Engineer: A phenylalanine, flanked by histidine and glutamate, sits midway along a strand of our target, a bacterial GIY-YIG domain-containing protein.

The target sequence is: MFFIYIIFSAKVCRKYIGQTEDLALRLEQHNSNFYKSYTNNKGPWVLIHFECYETRSEALRREKYLKSGAGRDWIKLTYSV

The starting binder, a 123-residue nanobody, is: QVQLQESGGGLVQPGGSLRLSCAASGFDISSDTMLWVRQAPEKGLEWVSTIGPLRGFTYYKDSVKGRFTVSRDNAKNTLYLQMNSLKPEDAAQYYCAKGRYYSLQSSGRQDSRGQGTQVTVSS

Analyst: Every complex here is modelled, and every binding outcome is a prediction drawn from those models, not a measurement. Numbering runs sequentially along each chain, without an antibody scheme.

Engineer: The start has no reliable docking position, so its contacts are unknown. Is complex formation favoured or disfavoured by L35Y in the binding loop CDR1, with L104V and Q105S in CDR3?

Analyst: Disfavoured, by prediction. This mutant also lacks a dependable placement, so contacts can't explain why. The start remains the current lead.

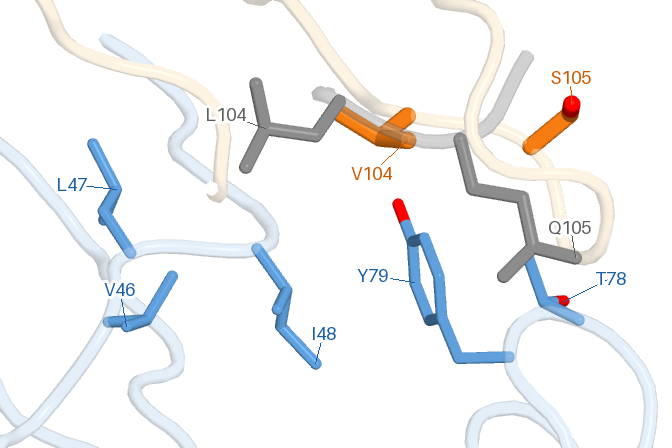
L104V and Q105S near target Ile48 and Tyr79, with old side chains gray, new ones orange and target residues blue. Each close-up shows one of several predicted models, with close polar atoms joined by dashes; some don't hold up in repeat predictions, and the text doesn't count them.

Engineer: Is the CDR3 mutant Y102M, L104F, Q105W better, worse or the same for binding?

Analyst: Predicted to be worse. Adding aromatic bulk at 104 and 105 while removing it at 102 yields no settled arrangement.

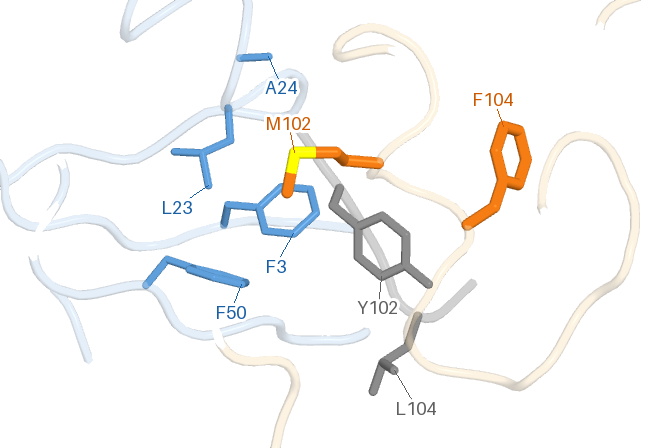
Y102M and L104F near target Phe3 and Phe50, with the old binder laid onto the new pose.

Engineer: Does F57I in CDR2, with R100S and S107R in CDR3, improve binding, or is it a liability?

Analyst: The set is a predicted liability. It moves a positive charge along CDR3, and the docking stays uncertain.

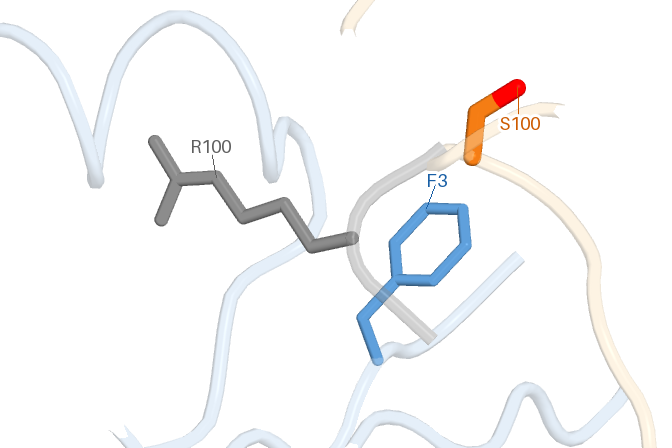
R100S near target Phe3, with the old binder overlaid on the new pose.

Engineer: Do Y59L in CDR2 and Y101K and Y102F in CDR3 favour or disfavour the complex?

Analyst: They disfavour it in the model. Three tyrosines go at once, with no trustworthy geometry to show which matters.

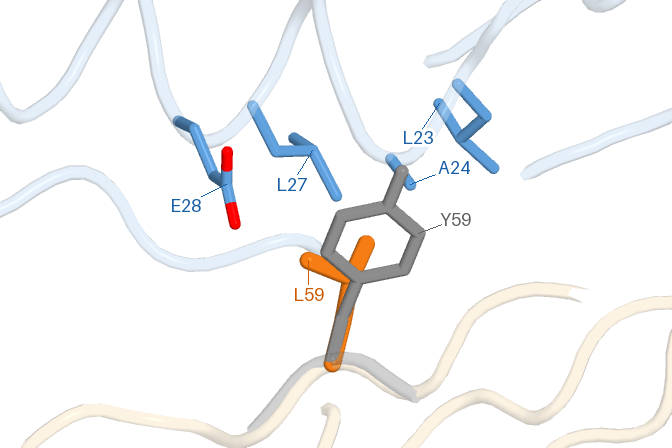
Y59L near target Leu23 and Leu27, with the old binder superimposed on the new pose.

Engineer: How does Y59V, R100Y, S107L compare with the current lead?

Analyst: It's expected to bind worse. CDR3 becomes more hydrophobic without finding a definite place on the target.

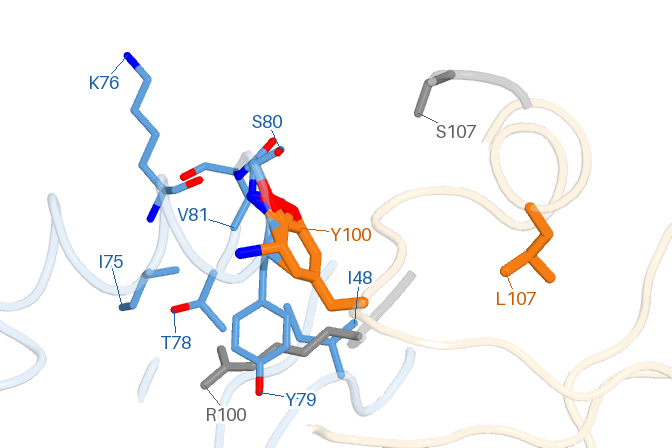
R100Y and S107L near target Ile48 and Tyr79, with the old binder laid onto the new pose.

Engineer: Is T50E in CDR2, with Y101M and S103L in CDR3, an improvement or a liability?

Analyst: A computed liability. The binder's placement remains unresolved, and so does the cause.

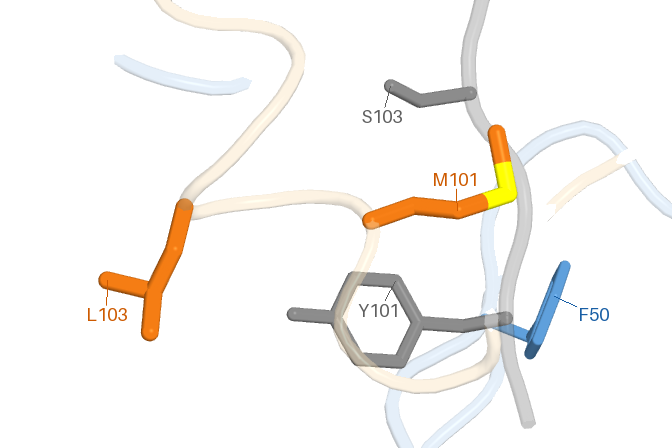
S103L and Y101M near target Phe50, with the old binder overlaid on the new pose.

Engineer: Is association favoured or disfavoured by L35Y, R100P and Q105S?

Analyst: Disfavoured, the prediction says. Proline restricts the backbone, but no credible binding mode emerges.

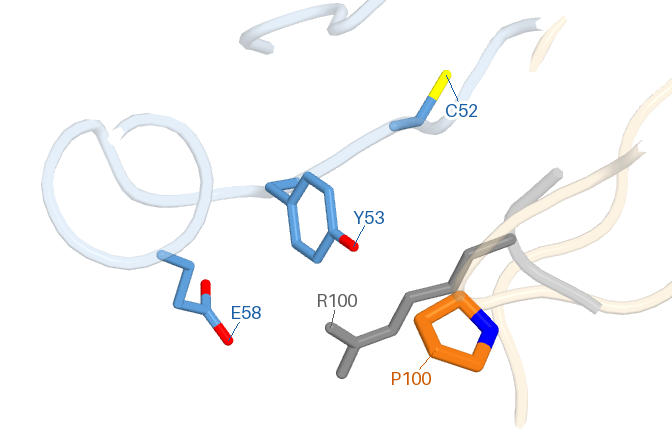
R100P near target Cys52, Tyr53 and Glu58.

Engineer: And R100P, L104S and Q105S, all in CDR3: better, worse or the same?

Analyst: Worse as modelled, with no reliable contacts to interpret. The start is still the current lead.

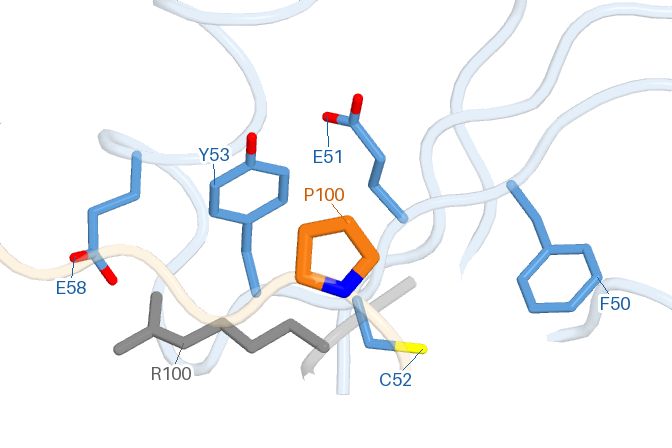
R100P beside target Phe50 through Tyr53.

Engineer: Binder Phe57 in CDR2 has no assignable partner. Does F57N alone help binding or hurt it?

Analyst: It greatly improves predicted binding and becomes the current lead. The nanobody now docks convincingly, with Asn57 hydrogen-bonding to Glu54 in a target loop. A small amide probably suits that carboxylate better than a hydrophobic group does. The earlier isoleucine couldn't offer this bond either.

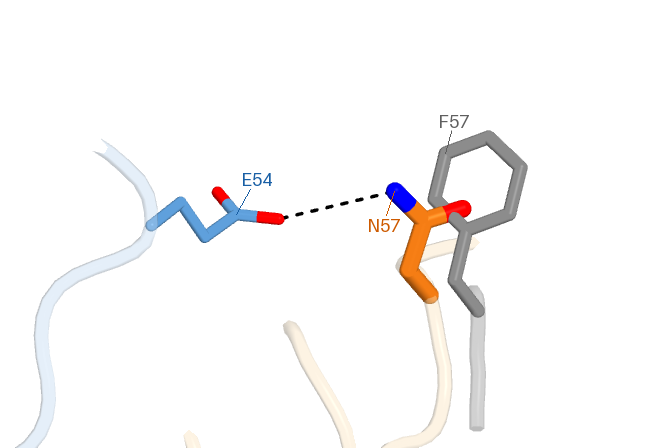
F57N beside target Glu54.

Engineer: Binder Tyr59 rests against target Met1 and Glu54 and hydrogen-bonds to the latter. Does Y59N favour or disfavour the complex?

Analyst: It's predicted to disfavour it. Asn59 keeps Met1 but loses Glu54, probably for lack of reach. Binder Arg100 also loses a hydrogen bond to the target's Cys52 backbone, while binder Ser103 trades bonds with target His49 and Tyr79 for the Ile48 backbone.

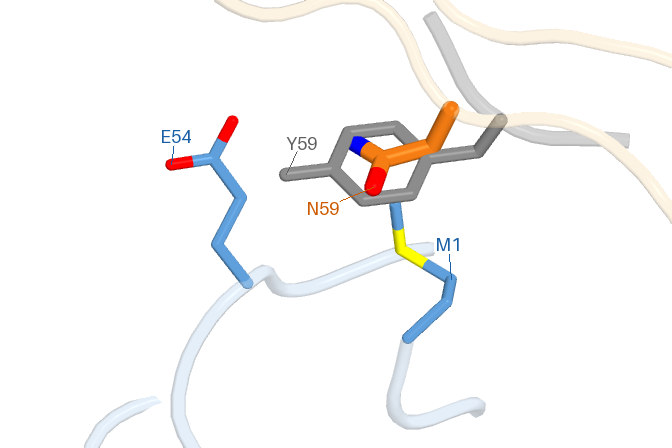
Y59N near target Met1 and Glu54.

Engineer: So Tyr59 keeps its contacts. Binder Arg100 bonds to target Cys52 and lies against Tyr53, and binder Ser107 pairs backbones with target Thr78. Is Y59R, R100K, S107T better, worse or the same?

Analyst: Worse, by prediction, although Arg59 forms a salt bridge with target Glu54, Lys100 another with Glu58, and Thr107 meets Thr78 and Ser80. Hydrogen bonds vanish between binder Asn57 and target Glu54, and between binder Ser103 and target His49. Charges are costly to strip of water, so the bridges may not repay those losses.

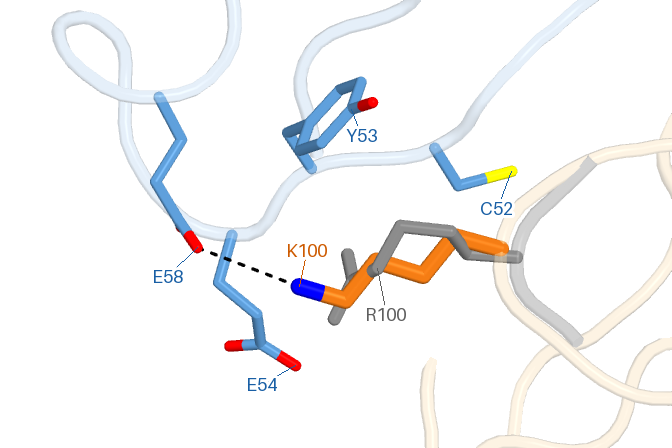
R100K near target Cys52, Tyr53, Glu54 and Glu58.

Engineer: Binder Thr33 in CDR1 has no lasting contact. Ser103 bonds to target His49 and Tyr79, and Gln105 grazes target Ile48, Thr78 and Tyr79. Do T33L, S103G and Q105S improve binding or impair it?

Analyst: They improve modelled binding, and all enter the current lead. Leu33 has no steady partner, and Gly103 and Ser105 only brush the target, so contacts don't explain the gain. Glycine might let the loop relax, but no substitution is isolated.

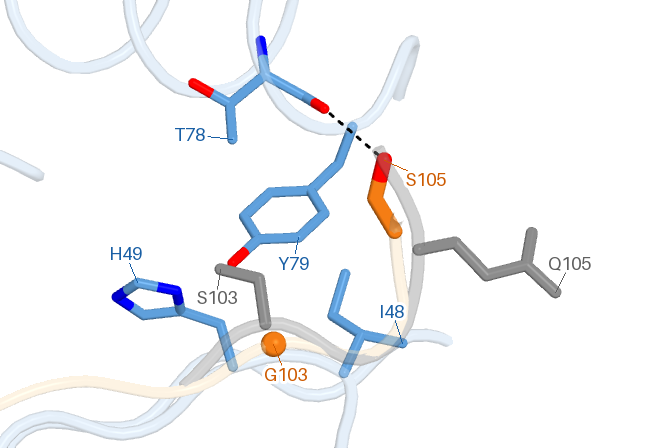
S103G and Q105S near target Ile48, His49, Thr78 and Tyr79.

Engineer: Binder Arg100 and Tyr102 pair backbones with target Cys52 and Phe50, while Ser107 now skims target Leu77 and Thr78. Is complex formation favoured or disfavoured by R100L, Y102E and S107G?

Analyst: Strongly disfavoured in the prediction, and the docking becomes unreliable again. Replacing the ring against target Phe50 with a charge is a plausible cause, though the other substitutions may contribute.

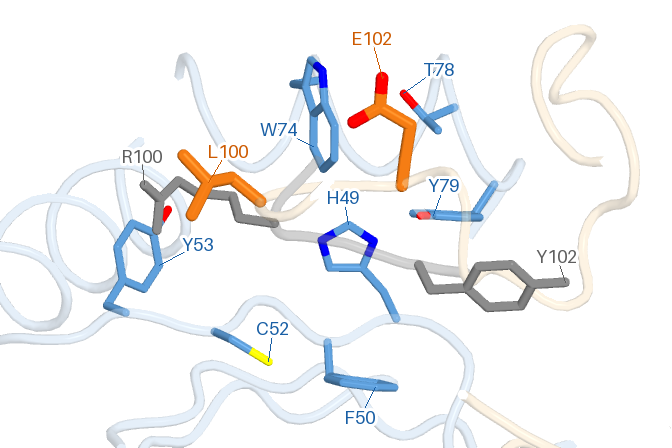
R100L and Y102E near target Phe50, Cys52 and Tyr53.

Engineer: Arg100 still holds target Cys52 and Tyr53, Ser105 brushes target Thr78 and Tyr79, and binder Ser106 has no stable partner. Is R100P, S105Q, S106A better, worse or the same?

Analyst: Predicted to be better, making it the current lead, with glutamine restored at 105. Pro100 keeps the backbone pairing with Cys52 and the packing against Tyr53, while Gln105 and Ala106 lightly touch Thr78 and Tyr79. Binder Leu33 now meets target Glu54, and binder Tyr101 meets target Trp74. Proline may brace a loop that already docks, but it also appears in two losing mutants of the start, so credit stays with the set.

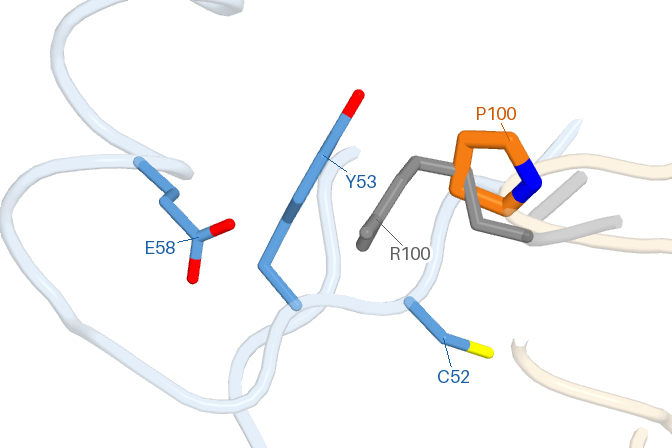
R100P alongside target Cys52, Tyr53 and Glu58.

Engineer: Binder Leu35 presses on target Phe50 and Cys52, Leu104 packs and pairs backbones with target Ile48, and Ala106 has those light contacts. Are L35P, L104H and A106L a help or a liability?

Analyst: A large predicted liability. Pro35 and Leu106 make no steady contact, and His104 leaves Ile48, its backbone bonding to target Tyr79 instead. Lost hydrophobic packing and strand pairing probably both count, and proline may distort the binder's fold.

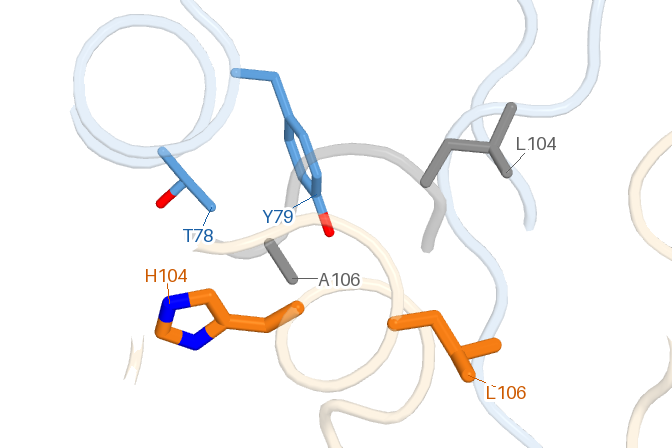
L104H and A106L near target Thr78 and Tyr79, with the old binder laid onto the new pose.

Engineer: Binder Tyr102 both lies against target Phe50 and pairs with its backbone. Does Y102K alone favour or disfavour association?

Analyst: It sharply disfavours modelled association. Lys102 leaves Phe50 for target His49 and Tyr79, and binder Tyr101 loses target Trp74. Lysine has the same backbone groups as tyrosine, which suggests the ring is what holds them in register.

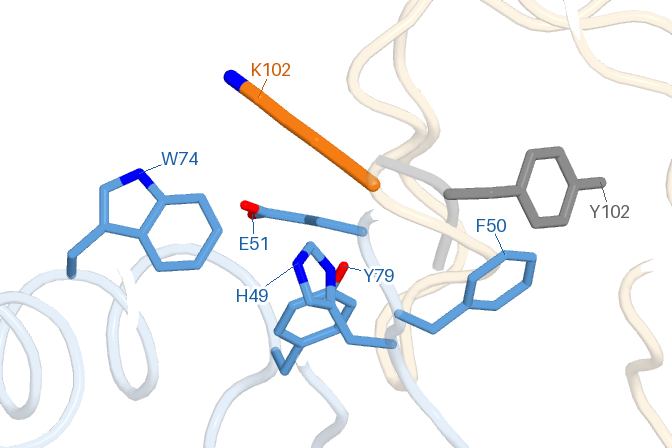
Y102K near target His49, Phe50, Trp74 and Tyr79.

Engineer: With Tyr102 on Phe50, binder Gly103 grazes target Ile48, His49 and Tyr79, and Gln105 skims Thr78 and Tyr79. Is Y102Q, G103Y, Q105I better, worse or the same?

Analyst: Far worse, as computed. The binder shifts, Gln102 and Tyr103 make only glancing contact, and Ile105 makes none that lasts. Framework Leu45 loses target Leu47, and Tyr101 loses target His49 and Trp74. A ring at 103 apparently can't replace the one at 102, at least in this combination.

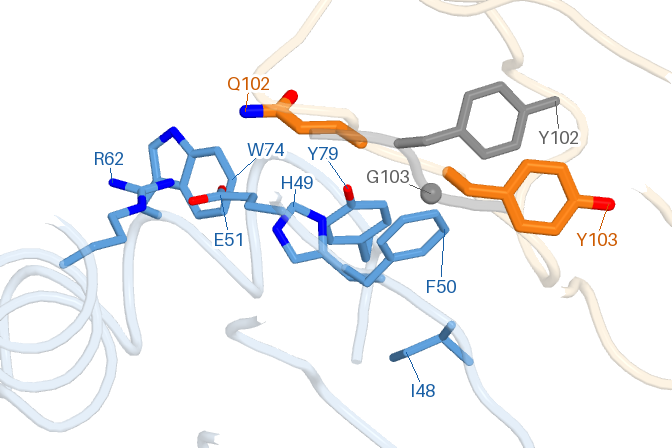
Y102Q and G103Y near target Ile48, His49, Phe50 and Tyr79.

Engineer: Binder Leu104 holds target Ile48 through both packing and backbone pairing. Does L104Y improve binding, or is it a liability?

Analyst: It's a predicted liability. Tyr104 keeps the backbone bond but loses the packing. Leucine's size and branching probably fit Ile48 better, consistent with the losing mutants carrying valine, phenylalanine, serine or histidine here, though those have other substitutions too.

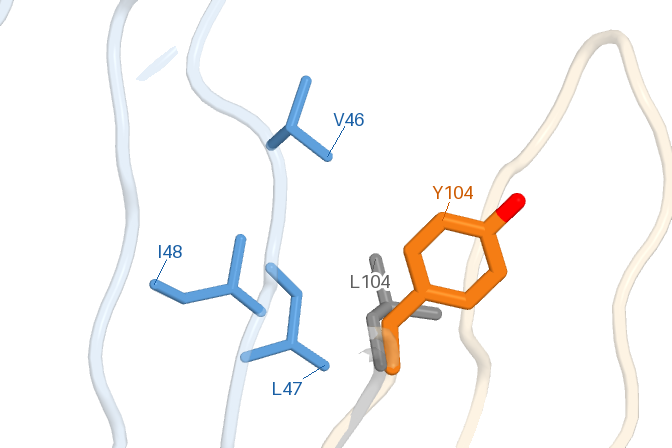
L104Y near target Val46, Leu47 and Ile48.

Engineer: Binder Tyr101 nestles against target His49, Glu51 and Trp74. Is complex formation favoured or disfavoured by Y101W?

Analyst: Neither; predicted formation is about the same. Trp101 touches the same residues, so the larger ring seems tolerated without adding anything. The current lead keeps tyrosine.

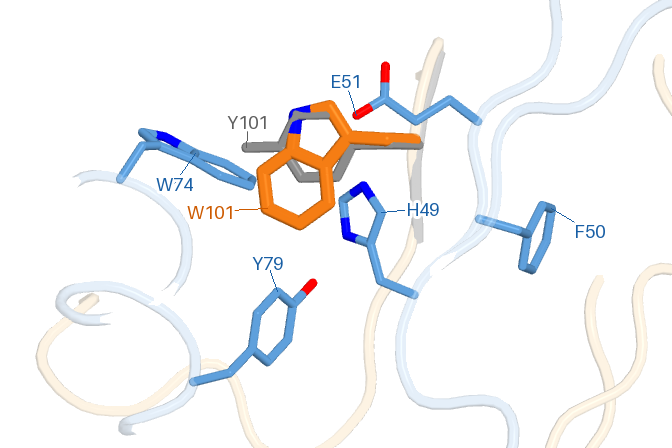
Y101W near target His49, Glu51 and Trp74.

Engineer: Which design is best overall?

Analyst: The one carrying T33L, F57N, R100P, S103G and S106A. Its interface is confidently modelled, and it's predicted to bind far better than the start.

Its sequence is: QVQLQESGGGLVQPGGSLRLSCAASGFDISSDLMLWVRQAPEKGLEWVSTIGPLRGNTYYKDSVKGRFTVSRDNAKNTLYLQMNSLKPEDAAQYYCAKGPYYGLQASGRQDSRGQGTQVTVSS

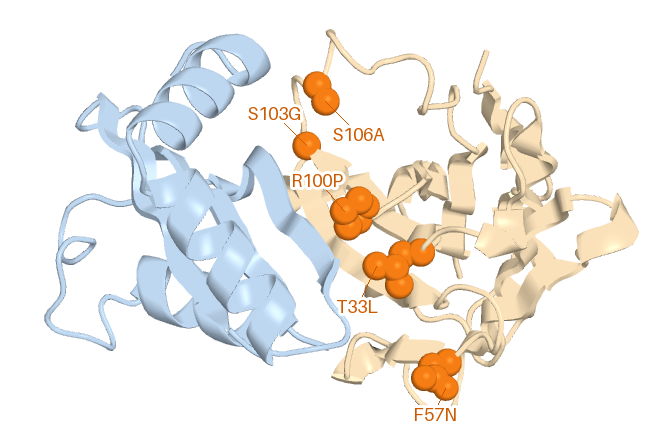
The whole final complex, with the target pale blue, the binder pale orange and side chains that differ from the start as orange spheres.

Engineer: What does this target want from a binder?

Analyst: The predictions favour a CDR3 running alongside the target's strand, with binder Pro100, Tyr102 and Leu104 pairing backbones with target Cys52, Phe50 and Ile48. Single substitutions support tyrosine at 102, leucine at 104 and either tyrosine or tryptophan at 101. Leu33, Pro100, Gly103 and Ala106 have support only within combinations.

Target Phe50 is the hydrophobic centre, surrounded by binder Leu35, Tyr102 and the framework's Val37, Leu45 and Trp47. Near target Glu54, the models prefer a small polar residue at 57 and tyrosine's reach at 59. F57N is the clearest single gain, although its hydrogen bond isn't among the best design's main contacts.

The predictions argue against phenylalanine at 57, a flexible charged or polar chain at 102, a bulky ring at 104, and salt bridges gained at the expense of existing hydrogen bonds.